# Editing a nanobody against a DUF433 domain-containing protein

The surface this nanobody covers on its target, a DUF433 domain-containing protein, is largely helical, with aromatic and acidic side chains and a few adjoining loop residues. All structures and binding effects here are computed estimates, untested by experiment.

Target: MSRETEYFSMTYIERKPNTTMYRVKGKGVTVAFLVDYIDDPEWPVARIAKAYGLTPAEIHAAWAFYYDHQAEIDEARRRNHEFYESLPSYREYFERKQRETNNEERSEER

Starting nanobody: EVQLVESGGGLVQAGGSLRLSCAASGSIAGVPIMGWYRQAPGKQRVVVASINGKGKTKYSNSVKGRFTISRDNAKNTVYLQMNSLKPEDTAVYYCWLGGQTGRAYWGQGTQVTVSS

Folding the sequences together gives this model.
Amino acid sequence: MSRETEYFSMTYIERKPNTTMYRVKGKGVTVAFLVDYIDDPEWPVARIAKAYGLTPAEIHAAWAFYYDHQAEIDEARRRNHEFYESLPSYREYFERKQRETNNEERSEER
Amino acid sequence: EVQLVESGGGLVQAGGSLRLSCAASGSIAGVPIMGWYRQAPGKQRVVVASINGKGKTKYSNSVKGRFTISRDNAKNTVYLQMNSLKPEDTAVYYCWLGGQTGRAYWGQGTQVTVSS
């Protein structure tokens, strides 16, 4: 038997190199996205789990992680909300898309 | 990277219906907002409809009551059902997905032509 207090950790949340968003490990769903569902009576955990291919443990871990990182994650949520509400002008977006398309020309050869 | 392919466009008489589909190459689960834009010849691309992760929809005034946006996460597909089509609906229709880091993805577009 151990003579010291045992500590256990579980790895549910990842952030890939050179990215800024926290995600459920191995999934495309971010912690910031799941924050929108906290305390939503229309969206019990079972509904969230079914809709996004997540387990209850993953969902609760994302929310727990959020409460430990609220300032950072709330800032990311504000930036995403502002981006989508204002949407860049068609010209600015189209010019950016063309640059990205040129970088992906192989995938569009056919 | 997510690639988008629109389909379902074509030539249709005024009053008719079309259903546009947008197939994504990857999971659309967790995508905060998705939508459809259209661009008529010589005009700017404008919003037609959007839908968020919870299924809340928004429509431009010109299409309200005639168009319905929906998403099917299991099929990684976004749809636009277009009813009671008018000649002024003639445009290239683009599917759009909002990335979670401010990045957006657009498809190549599908032509809808409504004859009078």

Numbering is sequential along each chain, not by an antibody scheme. Each candidate edits the parent sequence, the best binder so far.

## Gly30 to Pro

Gly30, in binding loop CDR1, grazes target Val29, Phe33 and Tyr52. Is proline a help, a hindrance, or neither?

Prediction: A help, and it joins the parent sequence. The pose shifts and proline rests against all three residues, probably adding nonpolar contact while stiffening the loop.

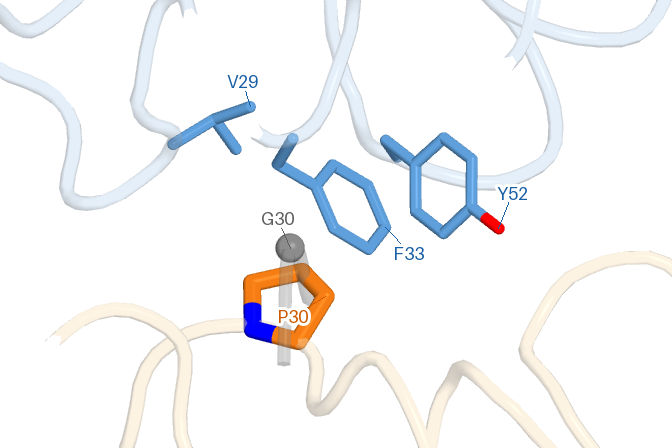
Gly30 to Pro (old side chain gray, new orange) with target Val29, Phe33 and Tyr52 (blue). Here and below, any dashes link polar atoms that lie close in one sampled model; the discussion ignores those that don't recur across predictions.

## Gly53 to Gln, Gly102 to Asn, Tyr105 to Pro

The backbone of CDR2's Gly53 hydrogen-bonds to target Tyr52, while CDR3's Gly102 and Tyr105 only skim the target. Which way, if any, does binding move?

Prediction: Downward. Gln53 reaches target Phe33, Asp36 and Tyr37, but the other two make no lasting contact, and binder Pro32 leaves target Phe33. No single edit can be blamed.

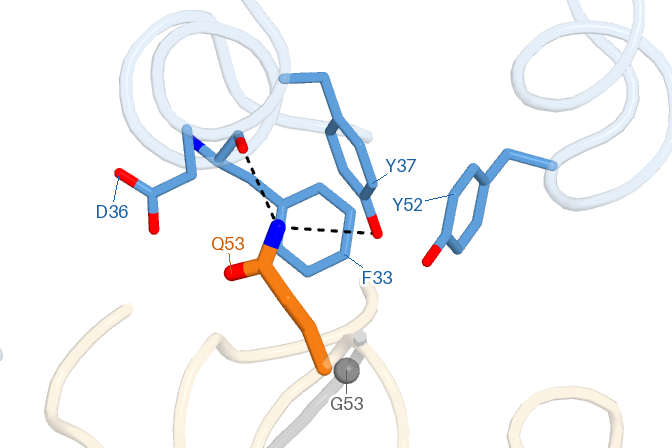
Gly53 to Gln with target Phe33, Asp36, Tyr37 and Tyr52.

## Ala29 to Asn, Val31 to Pro, Gly99 to Ser

In CDR1, Ala29 meets target Gly28 and Val31 brushes target Phe33. CDR3's Gly99 hydrogen-bonds through its backbone to target Tyr84. Better binder, worse, or equivalent?

Prediction: Equivalent, so the parent sequence stays. Ser99 keeps the bond and Asn29 adds one to target Gly28, perhaps offset by packing lost elsewhere.

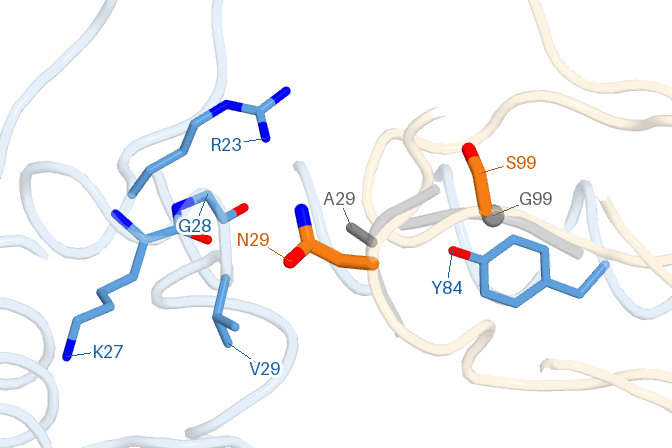
Ala29 to Asn and Gly99 to Ser with target Gly28, Val29 and Tyr84.

## Gly53 to Ala

Gly53, with its backbone bond to target Tyr52, now gains a methyl group. Is it true that binding is unaffected?

Prediction: No, binding rises, and the edit is kept. Alanine sits against target Phe33, whose ring likely suits a small nonpolar neighbor. Binder Arg103 also gains a salt bridge to target Glu105.

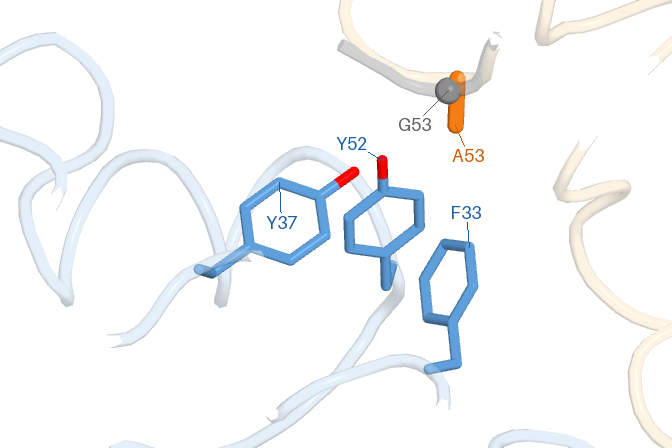
Gly53 to Ala with target Phe33, Tyr37 and Tyr52.

## Ile33 to Val, Gln100 to Val, Arg103 to Gly

CDR1's Ile33 lies against target Tyr84. In CDR3, Gln100 hydrogen-bonds to target Gly28, Thr30 and Asn80, and Arg103 pairs with target Glu105. True or false: this candidate binds less well than the parent sequence.

Prediction: True, far less well. Val33 keeps its contact, but Val100 and Gly103 lose the hydrogen bonds and salt bridge, which probably explains the drop.

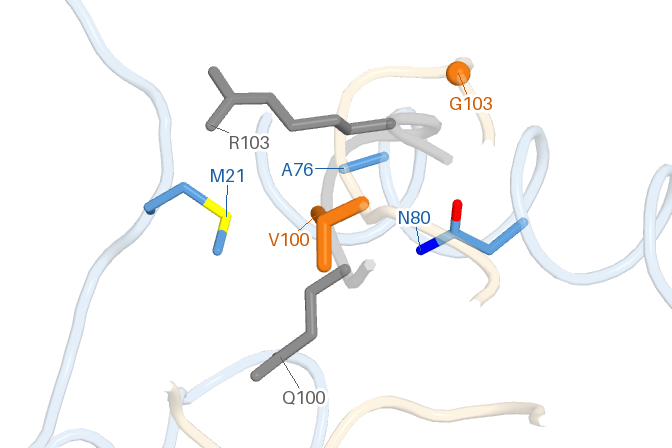
Gln100 to Val and Arg103 to Gly with target Met21, Ala76 and Asn80, the old binder overlaid on the new pose.

## Ile33 to Phe

An aromatic ring replaces Ile33 beside target Tyr84. What is your verdict: help, hindrance, or neither?

Prediction: A hindrance. The ring adds contact with target His81, but the pose shifts and binder Gln100 loses its bond to the target's Thr30 backbone. The bulk may fit poorly.

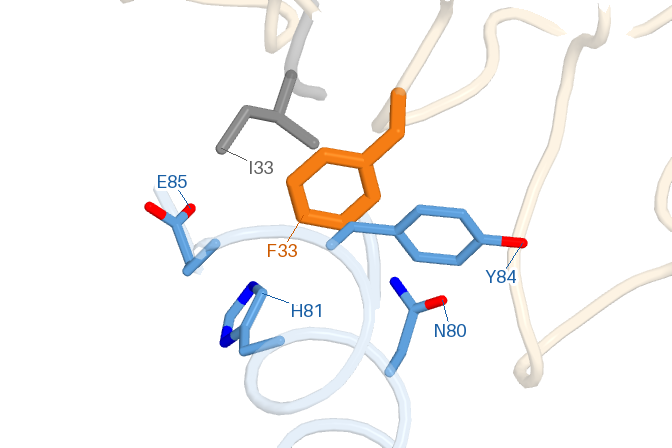
Ile33 to Phe with target His81 and Tyr84.

## Ala104 to Leu

CDR3's Ala104 touches target Phe83 and Leu87, and its backbone bonds to target Gln98. In what direction, if any, does leucine move binding?

Prediction: It stays about level, and the edit is not kept. Leucine meets target Leu87 and Tyr93 in a shifted pose, apparently an even trade of contacts.

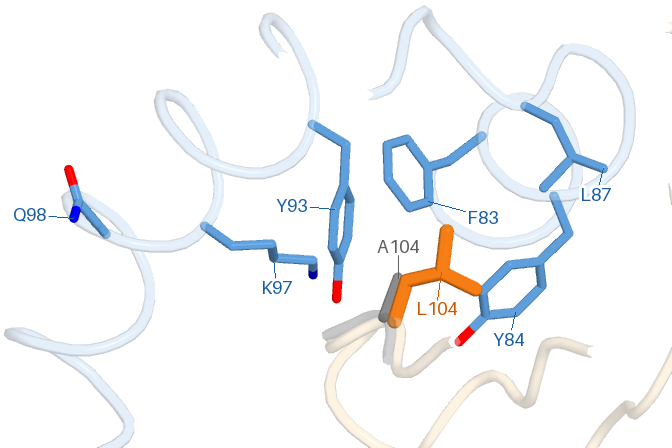
Ala104 to Leu with target Phe83, Leu87, Tyr93 and Gln98.

## Tyr105 to Gln

Tyr105 leans on target Glu105. Does glutamine make a better, worse, or equivalent binder?

Prediction: A worse binder. Glutamine finds no stable partner, and neighboring Arg103 loses packing against target Thr101 and Glu105. The ring may help position this end of CDR3.

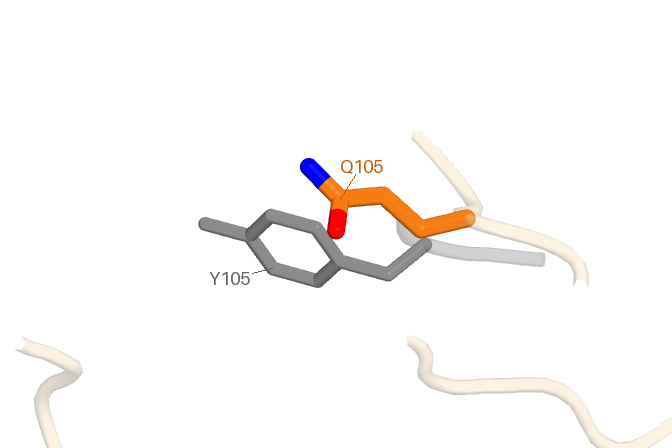
Tyr105 to Gln, the old binder overlaid on the new pose, with no target residue near enough to draw.

## Ile28 to Val, Gln100 to Trp, Ala104 to Thr

CDR1's Ile28 grazes target Glu109, Gln100 bonds to the target loop around Thr30, and Ala104 touches target Phe83 and Leu87. Is it true that these edits leave binding unchanged?

Prediction: No, binding drops. Trp100 packs broadly and still bonds to target Thr30, while Thr104 bonds to target Tyr84. Losing glutamine's bonds to the loop backbone may matter, though that edit is not isolated.

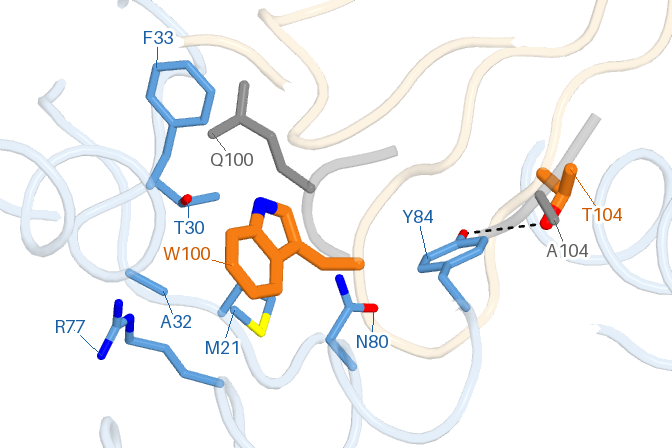
Gln100 to Trp and Ala104 to Thr with target Thr30, Phe33, Asn80 and Tyr84.

## Thr101 to Asp, Gly102 to Leu, Ala104 to Leu

In CDR3, Thr101 touches target Met21, Gly102 skims target Asn80, Phe83 and Tyr84, and Ala104 meets target Phe83 and Leu87. True or false: binding falls below that of the parent sequence.

Prediction: False; it improves, and all three edits carry forward. Leu102 settles onto the residues glycine skimmed, Leu104 meets target Leu87 and Tyr93, and Asp101 holds no contact. Leu104 alone changes little, so Leu102 covering the aromatic patch is a plausible but unproven cause.

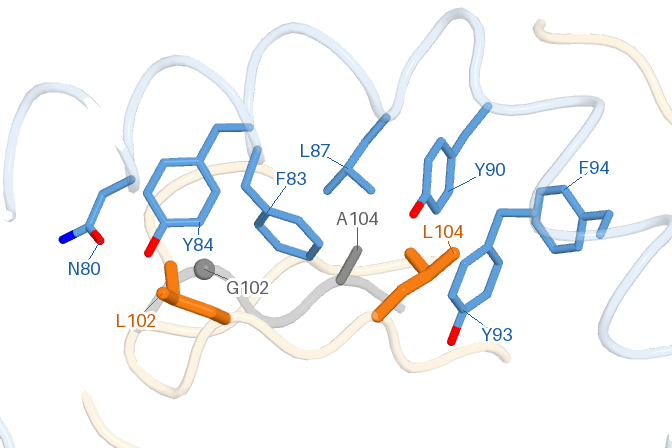
Gly102 to Leu and Ala104 to Leu with target Asn80, Phe83, Tyr84, Leu87 and Tyr93.

## Pro32 to Phe, Gly98 to Phe, Leu104 to Trp

CDR1's Pro32 contacts target Phe33 and Tyr84. CDR3's Gly98 brushes target Tyr84 and Leu87, and Leu104 rests on target Leu87 and Tyr93. Do these edits help, hinder, or neither?

Prediction: They hinder. Each new ring finds a contact, but binder Gly99 loses its bond and Leu102 leaves target Phe83 and Tyr84. The combined bulk probably displaces CDR3.

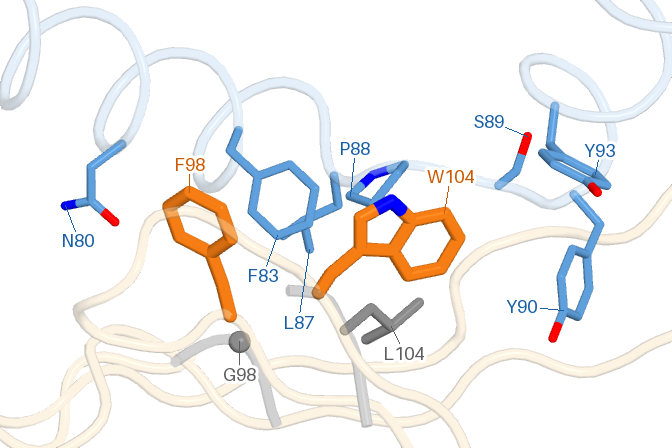
Gly98 to Phe and Leu104 to Trp with target Asn80, Phe83 and Tyr90.

## Pro32 to Thr

Pro32 spans target Phe33 and Tyr84. Where, if anywhere, does threonine take binding?

Prediction: Downward. Threonine retains only the Tyr84 contact, suggesting that proline's compact ring is valuable for reaching both.

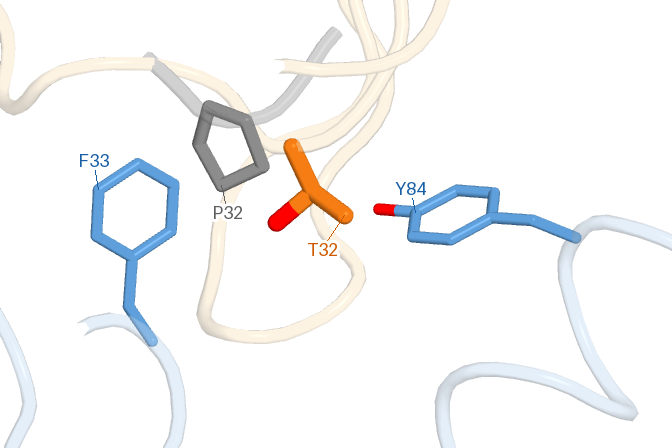
Pro32 to Thr with target Phe33 and Tyr84.

## Ile33 to Trp

Tryptophan takes Ile33's place against target Tyr84. Evaluate the candidate: better, worse, or equivalent?

Prediction: Worse. Tryptophan still touches that tyrosine, but binder Pro32 no longer does, which suggests crowding.

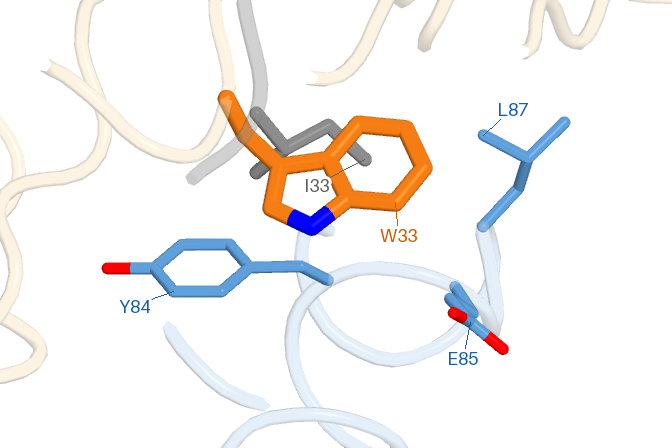
Ile33 to Trp with target Tyr84, Glu85 and Leu87.

## Ser50 to Ala, Lys54 to Gln, Gly99 to Glu

In CDR2, Ser50 grazes target Pro88 and Lys54 forms a salt bridge with target Asp40. Gly99 bonds to target Tyr84. Is it true that binding stays the same?

Prediction: No, it drops sharply. Glu99 keeps the backbone bond, while Gln54 replaces the salt bridge with a hydrogen bond. Lost charge pairing is a likely factor, though the other edits may contribute.

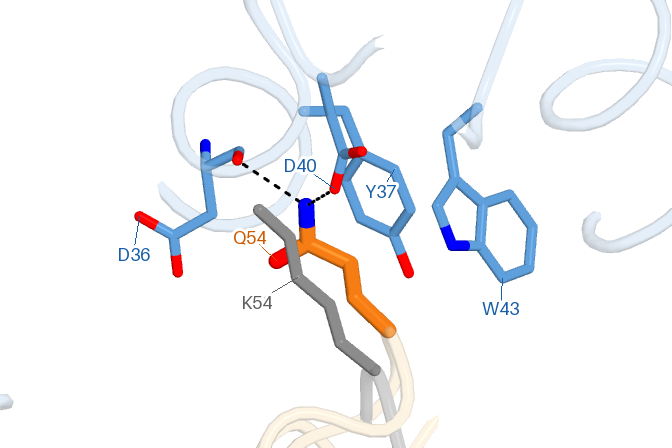
Lys54 to Gln with target Asp36, Tyr37, Asp40 and Trp43.

## Lys54 to Ile

Besides pairing with target Asp40, Lys54 bonds to the target's Asp36 backbone and lies along its Tyr37 and Trp43. True or false: isoleucine weakens binding.

Prediction: True, by a wide margin. Isoleucine keeps both aromatic contacts but loses the salt bridge and the Asp36 bond, implying that lysine's charged tip matters.

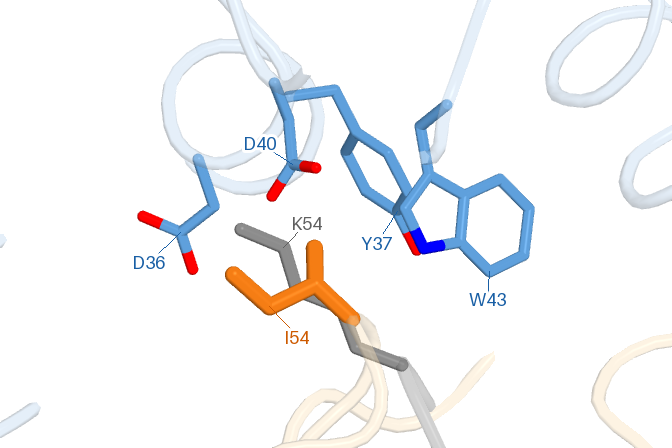
Lys54 to Ile with target Asp36, Tyr37, Asp40 and Trp43.

## Gly99 to Gln, Leu102 to Phe, Arg103 to Lys

Gly99 bonds to target Tyr84, Leu102 covers target Asn80, Phe83 and Tyr84, and Arg103 now only brushes target Phe83. A help, a hindrance, or neither?

Prediction: A hindrance. Gln99 keeps the bond, Lys103 has no lasting contact, and Phe102 trades target Tyr84 for Arg79. That trade may be costly, but the edits are not separated.

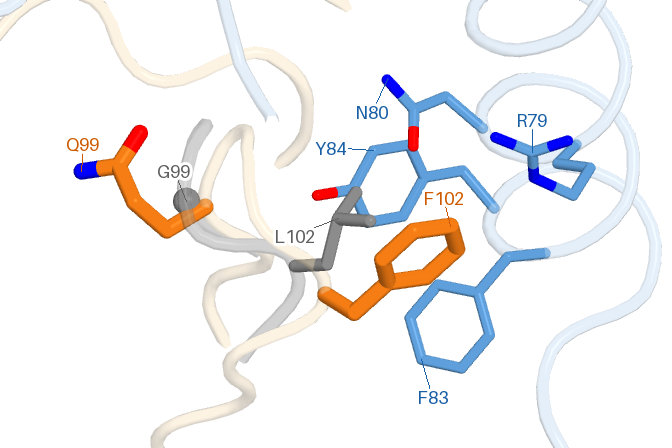
Gly99 to Gln and Leu102 to Phe with target Arg79, Asn80, Phe83 and Tyr84.

## Ile33 to Val

Ile33, against target Tyr84, is shortened by one carbon. Which way, if any, does binding go?

Prediction: Essentially nowhere, and the parent sequence stays. Valine preserves the contact, suggesting that the earlier candidate containing it suffers from its edits at positions 100 and 103.

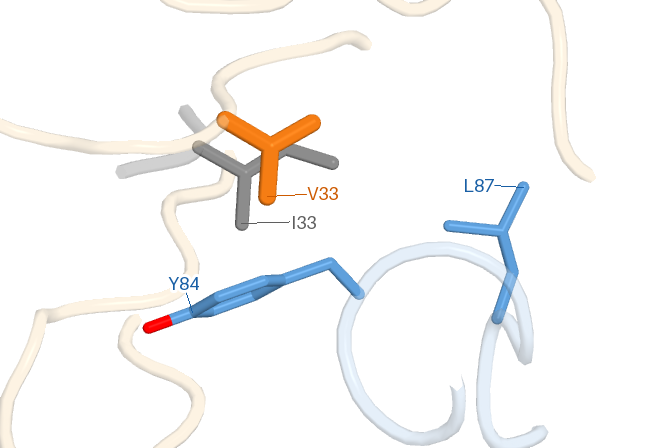
Ile33 to Val with target Tyr84 and Leu87.

## The resulting design

The best design carries Gly30 to Pro, Gly53 to Ala, Thr101 to Asp, Gly102 to Leu and Ala104 to Leu. It is predicted to bind far better than the start, with moderate confidence in the modeled interface.

Final nanobody: EVQLVESGGGLVQAGGSLRLSCAASGSIAPVPIMGWYRQAPGKQRVVVASINAKGKTKYSNSVKGRFTISRDNAKNTVYLQMNSLKPEDTAVYYCWLGGQDLRLYWGQGTQVTVSS

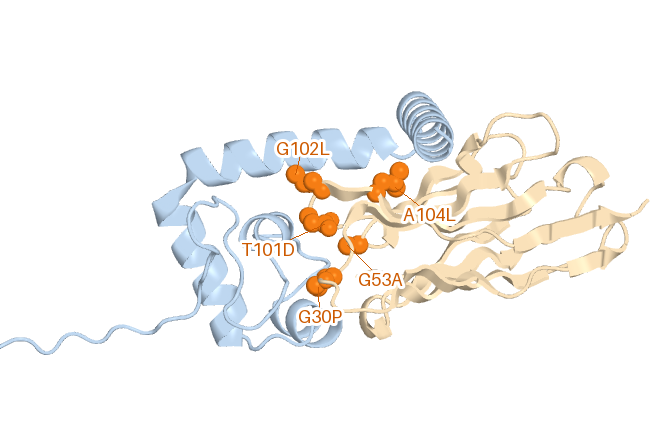
The final complex, target pale blue and binder pale orange, with changed side chains as orange spheres.

## What this target wants

The predictions favor compact nonpolar side chains against the target's aromatic rings. Binder Pro30, Pro32 and Ala53 gather on target Phe33, and isoleucine or valine at binder position 33 suits target Tyr84. Leucines at 102 and 104, favored as part of a combined change, cover target Phe83, Tyr84, Leu87 and Tyr93.

Among polar contacts, they most clearly favor a positive Lys54 facing target Asp40, and probably a hydrogen-bonding Gln100 at target Thr30. They disfavor removing that lysine's charge, replacing binder Pro32 or Tyr105, and placing large aromatics at binder position 33, where a new contact comes at the cost of existing ones.